The target was a Nudix hydrolase domain-containing protein from Actinomycetota, possibly a single domain of a larger chain. Its site combined one face of a helix, two stretches of strand and the loops beside them. The binder was an antibody Fv.

Target sequence: MSIRIRVCAFLSRDDEVLLVKHEKESREYWLLPGGGVEQGEDLHQAIIRELKEETSLDVKPRQLLFVGESISPEDRHVLHVCFKCDQIGGDLKVHKDERLKDALFFDKSELAKLTIYPNITSNLIEFLTDENKTKNAEYLGNLWH

Starting antibody: VH: EVQLVESGGGLVQPGGSLRLSCAASGFTVSSYGMSWVRQAPGKGLEWVSVIAIDGRTHYADSVKGRFTISRHNSKNTLYLQMNSLRAEDTAVYYCARFIDIDAVWGQGTTVTVSS VL: DIVMTQSPSFLSASVGDRVTITCRASQGIYNWLAWYQQKPGKAPKLLIYAASMLASGVPSRFSGSGSGTEFTLTISSLQPEDFATYYCQQLDNYFSATFGQGTKLEIK

Predicted complex (target, then binder):
């Protein structure tokens, strides 16, 4: 099993953050939009591509927000790399497939009610509440739950 | 086919006013930051103004207080209102849409400020 | 505003030559830099985005490099159709997306 590198975007507007809904093995969960880094891309290029593909949005990656990992008992290992992003164009339109089912903006009270992968609900609420929390990137360790 | 088409250029006297239009097709103007860029005869490209998705506007110092960028969302059109025109405002005016991975330009419209 | 400075302002070269144009930013802009080609009477055409990524339909003889404050556009084997003026543009500050002063490339 290889370690996968997944980039993701923290894109906020009106005190809400964009999440996408995935469905796998009859389970539904929400996560930051993003995806696997492809050969020949840097992390910013991967974020721009994935946001366009999944949500139709044109985004500009800004500062690094966090690095974390999902290390599961089931031999799954994902390195998550998250950037703050600004929307520079497009209208939200989800490109549904077998896995991607929805894309919505959520406020902090709504976030507390969701199943979010990886375990970053508190970090998302902090980023929405206090802009200073977005200025120094942190390593969050293993976020599997 | 994303396309931008400028119009409204012409000859105007110093101190006069002119409004440029930029009709967009293939995308929604209000969904993007939109810009005006000008080029005086024989000179380089000069950024003039931008209107952001949220409606905030920014201007180059050379036009601040005299030019106003705006948009009409139902007409899918960008505007540049130019007041108190000066000879140095003589240029081809382009509307443009800049994102990190692409740029769309119109063909330009010519403004000549002369007595 | 971020000041973009190009060099040289004029360049004369022969078909087949390797040509290099540089662009310097007054502050770090990471890789948020675009290169344009402009022919007389025409709107600028995007060549390179994100400092090094080739725009769709642009010949592979064009390449871009650099990050931070120093950037380079290279034409590996100059063709007659490459006679034009070239501009860099920074997109780090999207609300003041300034241009270099331009480089006019003339074919000998």
């Amino acid at each position: 099993m290889s370690i996968r590198i997944r980039v993701c975007a923290f894109l906020s507007r009106d005190d809400e953050v964009l999440l996408v809904k995935h469905e796998k093995e009859s389970r539904e969960y929400w996560l930051l939009p993003g995806g696997g880094v492809e050969q020949g891309e840097d992390l910013h290029q991967a974020i721009i591509r994935e946001l366009k593909e999944e949500t139709s949005l044109d985004v500009k990656p800004r500062q690094l927000l966090f690095v974390g990992e999902s290390i599961s008992p089931e031999d799954r290992h994902v390195l998550h790399v998250c950037f703050k992003c600004d929307q520079i164009g497009g209208d939200l339109k989800v490109h549904k497939d077998e896995r991607l089912k929805d894309a919505l903006f959520f406020d902090k009270s709504e976030l507390a009610k969701l199943t979010i992968y990886p375990n970053i609900t508190s970090n998302l609420i902090e980023f929405l509440t206090d802009e200073n929390k977005t200025k120094n990137a942190e390593y969050l360790g293993n976020l599997w739950h | 086919e994303v396309q931008l088409v400028e119009s409204g250029g012409g000859l105007v006297q110093p101190g006069g006013s002119l409004r440029l239009s930029c009709a967009a097709s293939g995308f929604t103007v209000s969904s993007y930051g939109m810009s005006w860029v000008r080029q005086a005869p024989g000179k380089g490209l000069e950024w003039v103004s931008v209107i952001a998705i949220d409606g905030r506007t920014h201007y180059a110092d050379s036009v601040k207080g005299r030019f106003t960028i705006s948009r009409h969302n139902s007409k899918n059109t960008l505007y540049l209102q130019m007041n108190s025109l000066r000879a140095e405002d003589t240029a081809v005016y382009y509307c443009a849409r800049f994102i990190d991975i692409d740029a769309v330009w119109g063909q330009g419209t010519t403004v000549t400020v002369s007595s | 505003d971020i000041v973009m400075t190009q060099s040289p302002s004029f360049l004369s070269a022969s078909v087949g030559d390797r040509v290099t144009i540089t662009c310097r930013a007054s502050q770090g802009i990471y890789n948020w830099l675009a290169w344009y080609q402009q022919k007389p009477g025409k709107a600028p055409k995007l060549l390179i985005y994100a400092a090094s990524m080739l725009a769709s339909g642009v010949p592979s003889r064009f390449s871009g490099s650099g990050s931070g404050t120093e950037f380079t556009l290279t034409i590996s084997s100059l063709q007659p159709e490459d006679f034009a003026t070239y501009y860099c543009q920074q997109l780090d500050n999207y609300f003041s997306a300034t241009f270099g002063q331009g480089t006019k490339l003339e074919i000998k």

Every structure here was predicted, and every outcome came from a computed interface score, with nothing measured. A script made each design by editing the best one so far, called the template. Numbering is sequential along each chain. Antibody residues are always marked heavy or light, and unmarked residues belong to the target.

At the start, the heavy chain covered Gln87 through Asp91, while its third binding loop, CDR-H3, reached Ile48, Asp58, Lys60 and Ile88. The light chain met the helix at His44 and Gln45 and ran alongside Lys60, Pro61 and Arg62.

The first design changed light Trp32 to Tyr, in CDR-L1, and was superior by the score. Tryptophan had rested against His44, Lys60 and Pro61. Tyrosine stayed against Lys60 and formed hydrogen bonds with His44 and the Pro61 backbone, suggesting that a smaller ring with a polar tip fitted this spot well. Elsewhere, light Tyr30 gained a hydrogen bond to Asp42, and light Met53 lost its packing against Gln45. This design became the template.

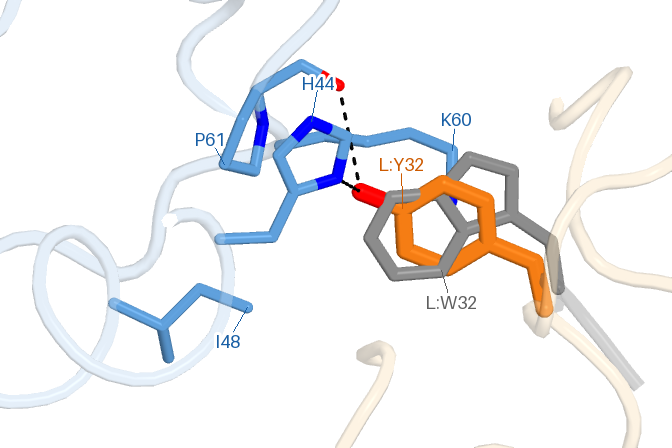
Light Trp32 to Tyr beside His44, Ile48, Lys60 and Pro61, with the old side chain gray, the new one orange and target residues blue. Dashes in these pictures mark polar contacts in a single prediction; the discussion ignores those that don't recur across predictions.

Pairing light Tyr32 to Phe with light Asp92 to Tyr brought a large predicted loss. The first edit removed a hydrogen-bonding hydroxyl, and the second removed a CDR-L3 charge that had formed a salt bridge with Arg62. The antibody could no longer be placed reliably on the target, so the new contacts were unknown and neither edit could be blamed alone. The template stayed as it was.

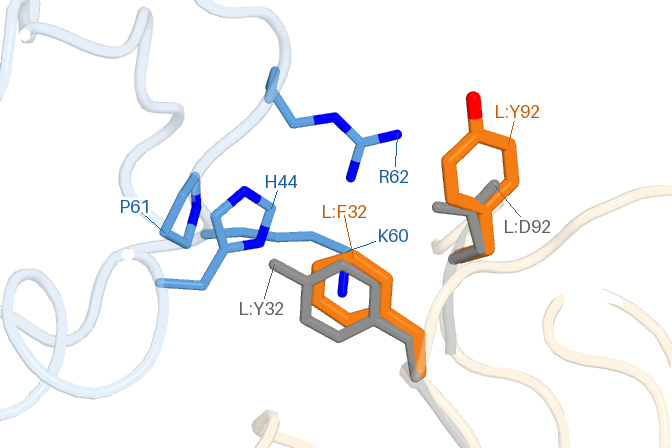
Light Tyr32 to Phe and light Asp92 to Tyr, overlaid on the template's pose near His44, Lys60, Pro61 and Arg62.

In CDR-H1, heavy Ser31 to Pro together with heavy Gly33 to Ser was computed to be strongly unfavorable. Heavy Ser31 had made a backbone-to-backbone hydrogen bond with Gly90 and another hydrogen bond to Asp91, while heavy Gly33 had only grazed Ile88. Proline restricts the backbone and lacks serine's hydroxyl, so it may have upset this arrangement, but there was no trustworthy pose to confirm that. The pair was dropped.

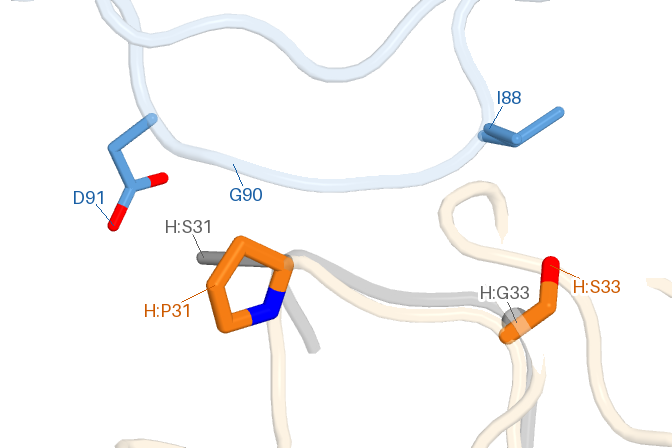
Heavy Ser31 to Pro and heavy Gly33 to Ser, with Ile88, Gly90 and Asp91.

Heavy Gly33 to Ser, this time with light Asn31 to Thr, gave a predicted gain. The contacts explained little: before and after, the heavy position only brushed Ile88 and the light position only brushed Asp42. Nearby, light Tyr32 settled against His44, and light Tyr30 lost its hydrogen bond to Asp42. Both edits entered the template, with the credit unresolved. Since serine was tolerated here, proline looked the likelier cause of the previous loss.

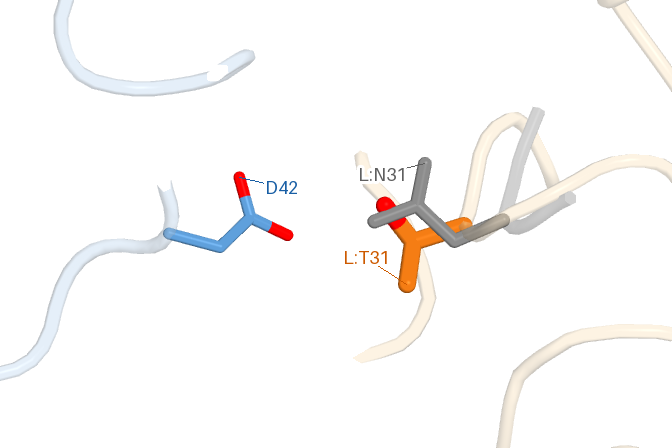
Light Asn31 to Thr next to Asp42.

Changing light Asp92 to Gln left the score about level. The neutral amide gave up the salt bridge with Arg62 but preserved the backbone hydrogen bond to that residue. This particular charge pair apparently added little, as is common when water competes for both partners. The template kept its aspartate.

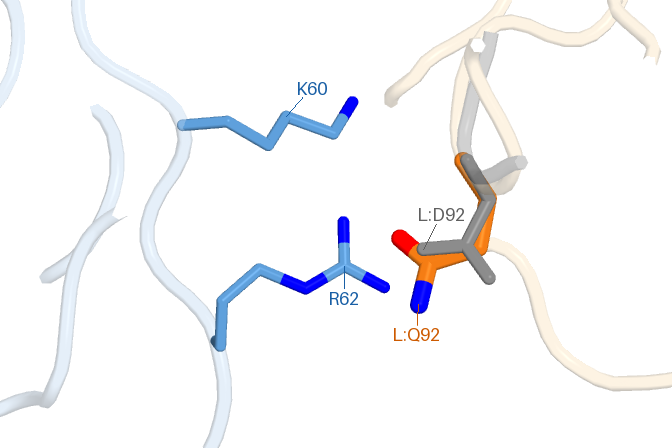
Light Asp92 to Gln alongside Lys60 and Arg62.

Further along CDR-L3, light Tyr94 to Gly was far inferior by the score. Tyrosine had lain against both Lys60 and Ile88 and hydrogen-bonded to Asp86, whereas glycine hardly reached Lys60 and Arg62. Light Tyr32 also lost its packing with His44, and light Asp92 its salt bridge, although light Met53 regained Gln45. Removing the ring probably left a gap between the two target strands and the antibody, and may have loosened the loop. The edit was discarded.

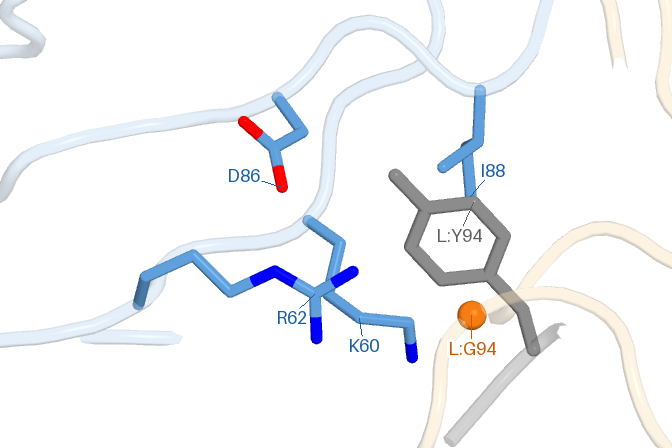
Light Tyr94 to Gly among Lys60, Arg62, Asp86 and Ile88.

Light Met53 to Phe, in CDR-L2, was computed to be roughly neutral. Methionine had only skimmed Gln45, and the ring pressed against both Asp42 and Gln45. Elsewhere, heavy Tyr32 gained packing with Asp58 and heavy Ile101 with Ile48, while heavy Ile53 lost it with Gly89 and light Tyr32 with His44. These shifts may have cancelled out, and methionine stayed.

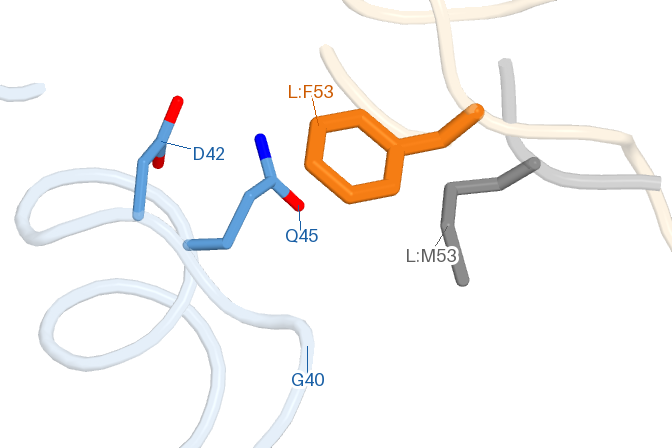
Light Met53 to Phe near Gly40, Asp42 and Gln45.

The next design changed heavy Asp100 to Pro, in CDR-H3, for a predicted gain. Aspartate had formed a salt bridge with Lys60, but proline leaned on Ile48 in the helix. Lys60 found another partner in light Asp92, which left Arg62. The backbone hydrogen bond from light Leu91 to Lys60 disappeared, as did the packing of heavy Ser31 against Gly90. A plausible reading was that the loop gained a nonpolar contact and some rigidity while the lysine's charge remained paired. Proline was carried forward.

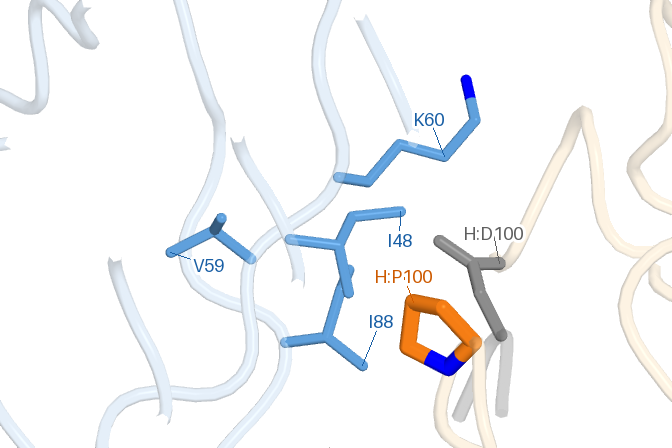
Heavy Asp100 to Pro with Ile48, Val59, Lys60 and Ile88.

Light Tyr32 to Phe combined with light Ala97 to Pro was computed to be favorable. Phenylalanine gave up the hydrogen bond to His44 and nestled against His44, Lys60 and Pro61, so the hydroxyl was dispensable in this setting. Light position 97 had no consistent contact with the target as either residue, though proline might have steadied CDR-L3. Their contributions could not be separated, and both edits joined the template.

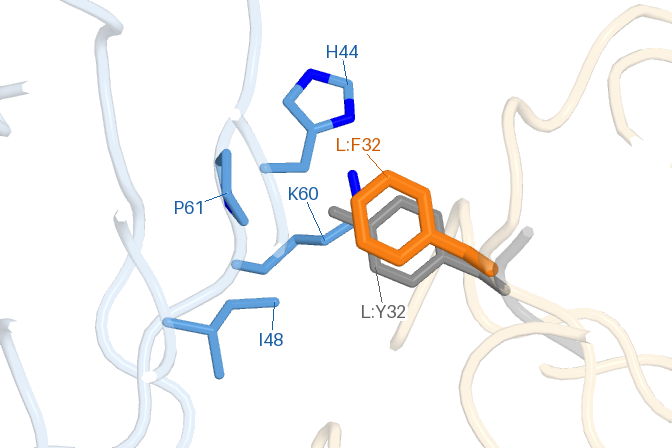
Light Tyr32 to Phe beside His44, Ile48, Lys60 and Pro61.

On this template, light Met53 to Phe made no appreciable difference to the score. Methionine now had no lasting contact with the target, and phenylalanine reached Gln45. For a second time, extra packing at this edge of the site brought no predicted benefit, and the edit was left out.

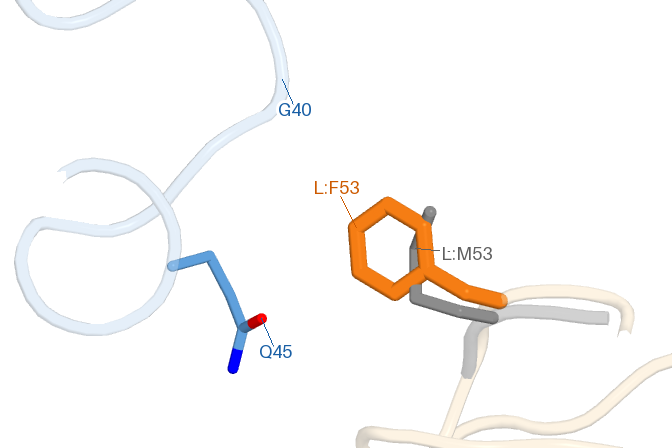
Light Met53 to Phe with Gly40 and Gln45.

Light Tyr94 to Glu was inferior by the score. Tyrosine had packed against Lys60 and Ile88. Glutamate kept the Ile88 contact and formed salt bridges with Lys60 and Arg62. In addition, heavy Ile99 and heavy Pro100 reached Ile88, and light Ala50 made a backbone hydrogen bond to Gln45. The new interactions may not have repaid the loss of the broad ring and the cost of stripping water from a carboxylate. Tyrosine was retained.

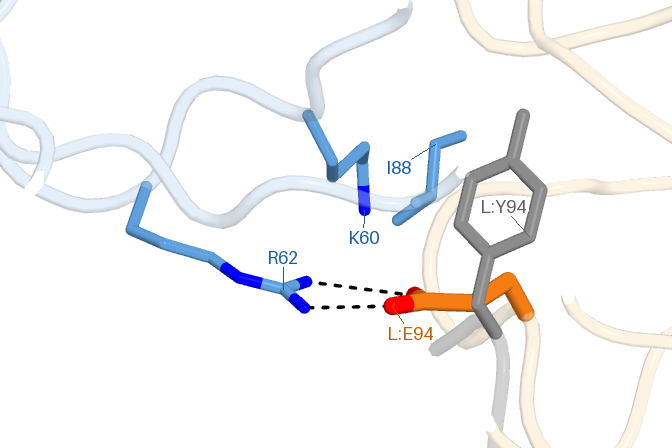
Light Tyr94 to Glu near Lys60, Arg62 and Ile88.

Back in CDR-H3, heavy Ile99 to Thr produced a predicted loss. Both side chains sat against Asp58, so the contacts offered no explanation. Threonine is smaller and more polar, and it may have filled the space or supported the loop less well. Isoleucine remained in the template.

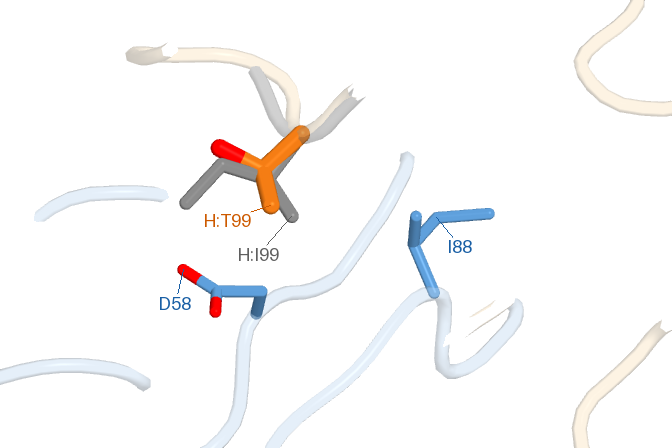
Heavy Ile99 to Thr beside Asp58 and Ile88.

On its own, light Asp92 to Tyr was computed to be unfavorable. The salt bridge with Lys60 gave way to a backbone hydrogen bond. Glutamine had been tolerated here earlier, but heavy Asp100 had then been paired with the lysine. With that acid gone, the light chain's charge may have mattered more, or tyrosine may simply have been too bulky. The edit was not kept.

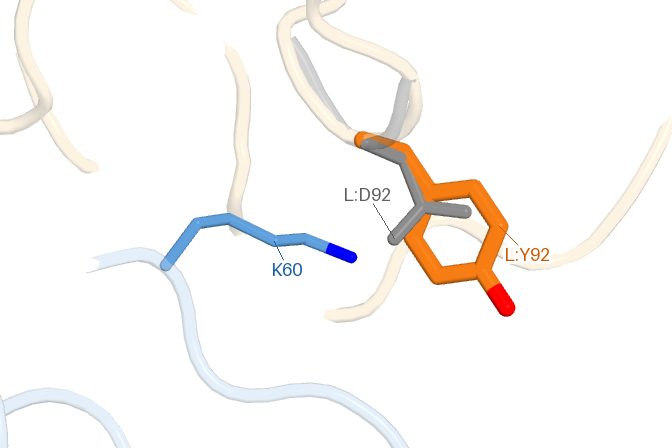
Light Asp92 to Tyr next to Lys60.

A design carrying light Ser52 to Gln and light Tyr94 to Glu came out inferior by the score. In CDR-L2, where serine had made no regular contact, the longer glutamine hydrogen-bonded to the Gly40 backbone. Glutamate again traded ring packing on Lys60 for salt bridges with Lys60 and Arg62. Given its result alone, it was the likelier source of the loss. Neither edit was adopted.

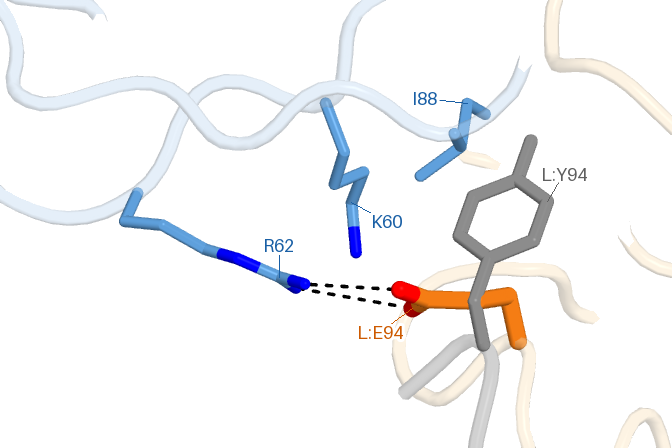
Light Tyr94 to Glu in the paired design, with Lys60, Arg62 and Ile88.

Changing heavy Ser33 to Pro led to a predicted loss. In this template, the serine made a backbone-to-backbone hydrogen bond with Ile88. Proline, which has no amide hydrogen to donate, merely rested against that residue, and heavy Ile53 slipped off Gln87 and Gly89. New contacts from heavy Pro100 to Ile88, heavy Ile101 to Lys52 and light Ala50 to Gln45 apparently did not make up for the poorer fit along the strand. Serine stayed.

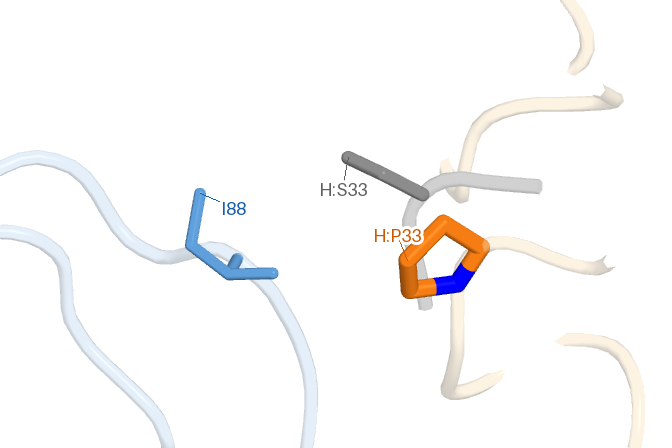
Heavy Ser33 to Pro against Ile88.

Combining heavy Ile99 to Thr with light Tyr94 to Glu was computed to be unfavorable. Threonine kept isoleucine's contact with Asp58, while glutamate held on to Ile88 and bridged to Lys60 and Arg62 as before. Each edit had been a predicted loss alone, and neither rescued the other, so the template was unchanged.

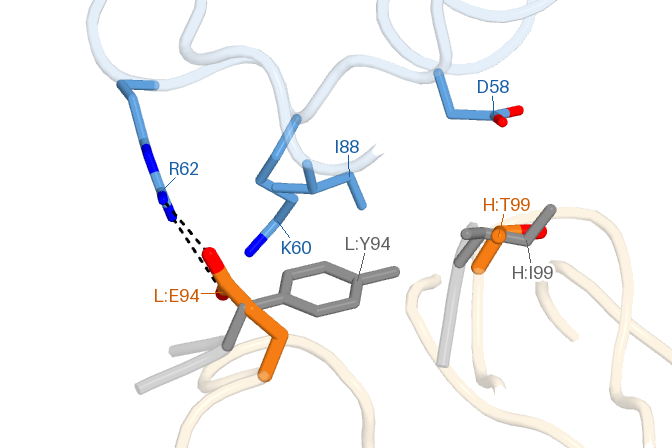
Heavy Ile99 to Thr and light Tyr94 to Glu, with Asp58, Lys60, Arg62 and Ile88.

Light Ser52 to Gln alone scored about the same as the template. Serine had made no persistent contact, and glutamine only grazed Gly40, without the hydrogen bond seen in the paired design. This supported the view that glutamate had caused that pair's loss. The edit was set aside.

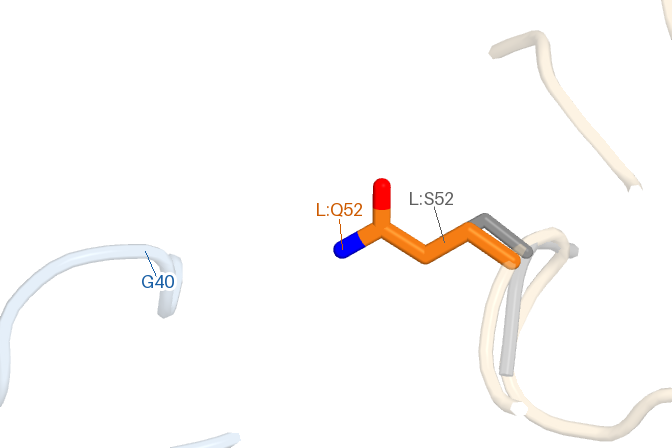
Light Ser52 to Gln near Gly40.

The best design overall was the template that carried heavy Gly33 to Ser, heavy Asp100 to Pro, light Asn31 to Thr, light Trp32 to Phe (by way of Tyr) and light Ala97 to Pro. It was far superior to the start by the score, and its interface was predicted with confidence.

Final antibody: VH: EVQLVESGGGLVQPGGSLRLSCAASGFTVSSYSMSWVRQAPGKGLEWVSVIAIDGRTHYADSVKGRFTISRHNSKNTLYLQMNSLRAEDTAVYYCARFIPIDAVWGQGTTVTVSS VL: DIVMTQSPSFLSASVGDRVTITCRASQGIYTFLAWYQQKPGKAPKLLIYAASMLASGVPSRFSGSGSGTEFTLTISSLQPEDFATYYCQQLDNYFSPTFGQGTKLEIK

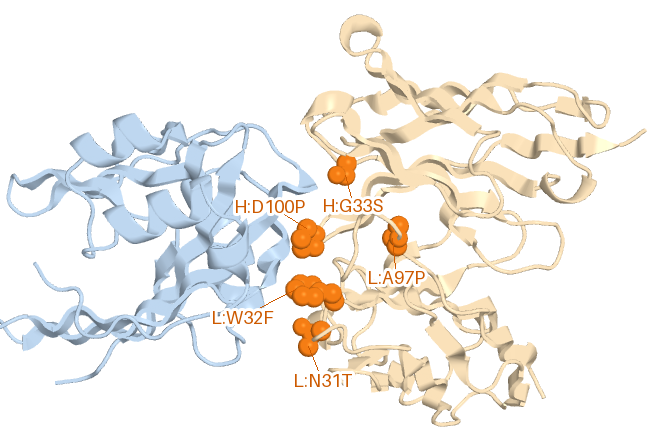
The whole final complex, with the target pale blue, the antibody pale orange and side chains that differ from the start as orange spheres.

The predictions favored a binder that surrounded Lys60 with two aromatic rings and an acid. Light Phe32 spanned His44, Lys60 and Pro61, light Tyr94 linked Lys60 to Ile88, and light Asp92 supplied the countercharge. At light position 32, tyrosine was preferred to tryptophan, and phenylalanine served well alongside light Pro97. On the helix side, light Tyr30 covered His44, light Thr31 hydrogen-bonded to the nearby Asp42, and the compact, nonpolar heavy Pro100 met Ile48.

From Gln87 to Asp91, the predictions favored a CDR-H1 able to pair its backbone with the target's, with serines at heavy positions 31 and 33 and packing from heavy Tyr32 and heavy Ile53. Beside Asp58, heavy position 99 did better with isoleucine than with threonine.

The edits to avoid, by these predictions, were glycine or glutamate in place of light Tyr94, tyrosine at light position 92, and proline at heavy position 33 and probably 31. Larger side chains at light positions 52 and 53 offered no computed advantage. Added contacts, even salt bridges, were a poor guide on their own, and keeping the aromatic packing and backbone pairing appeared to matter more.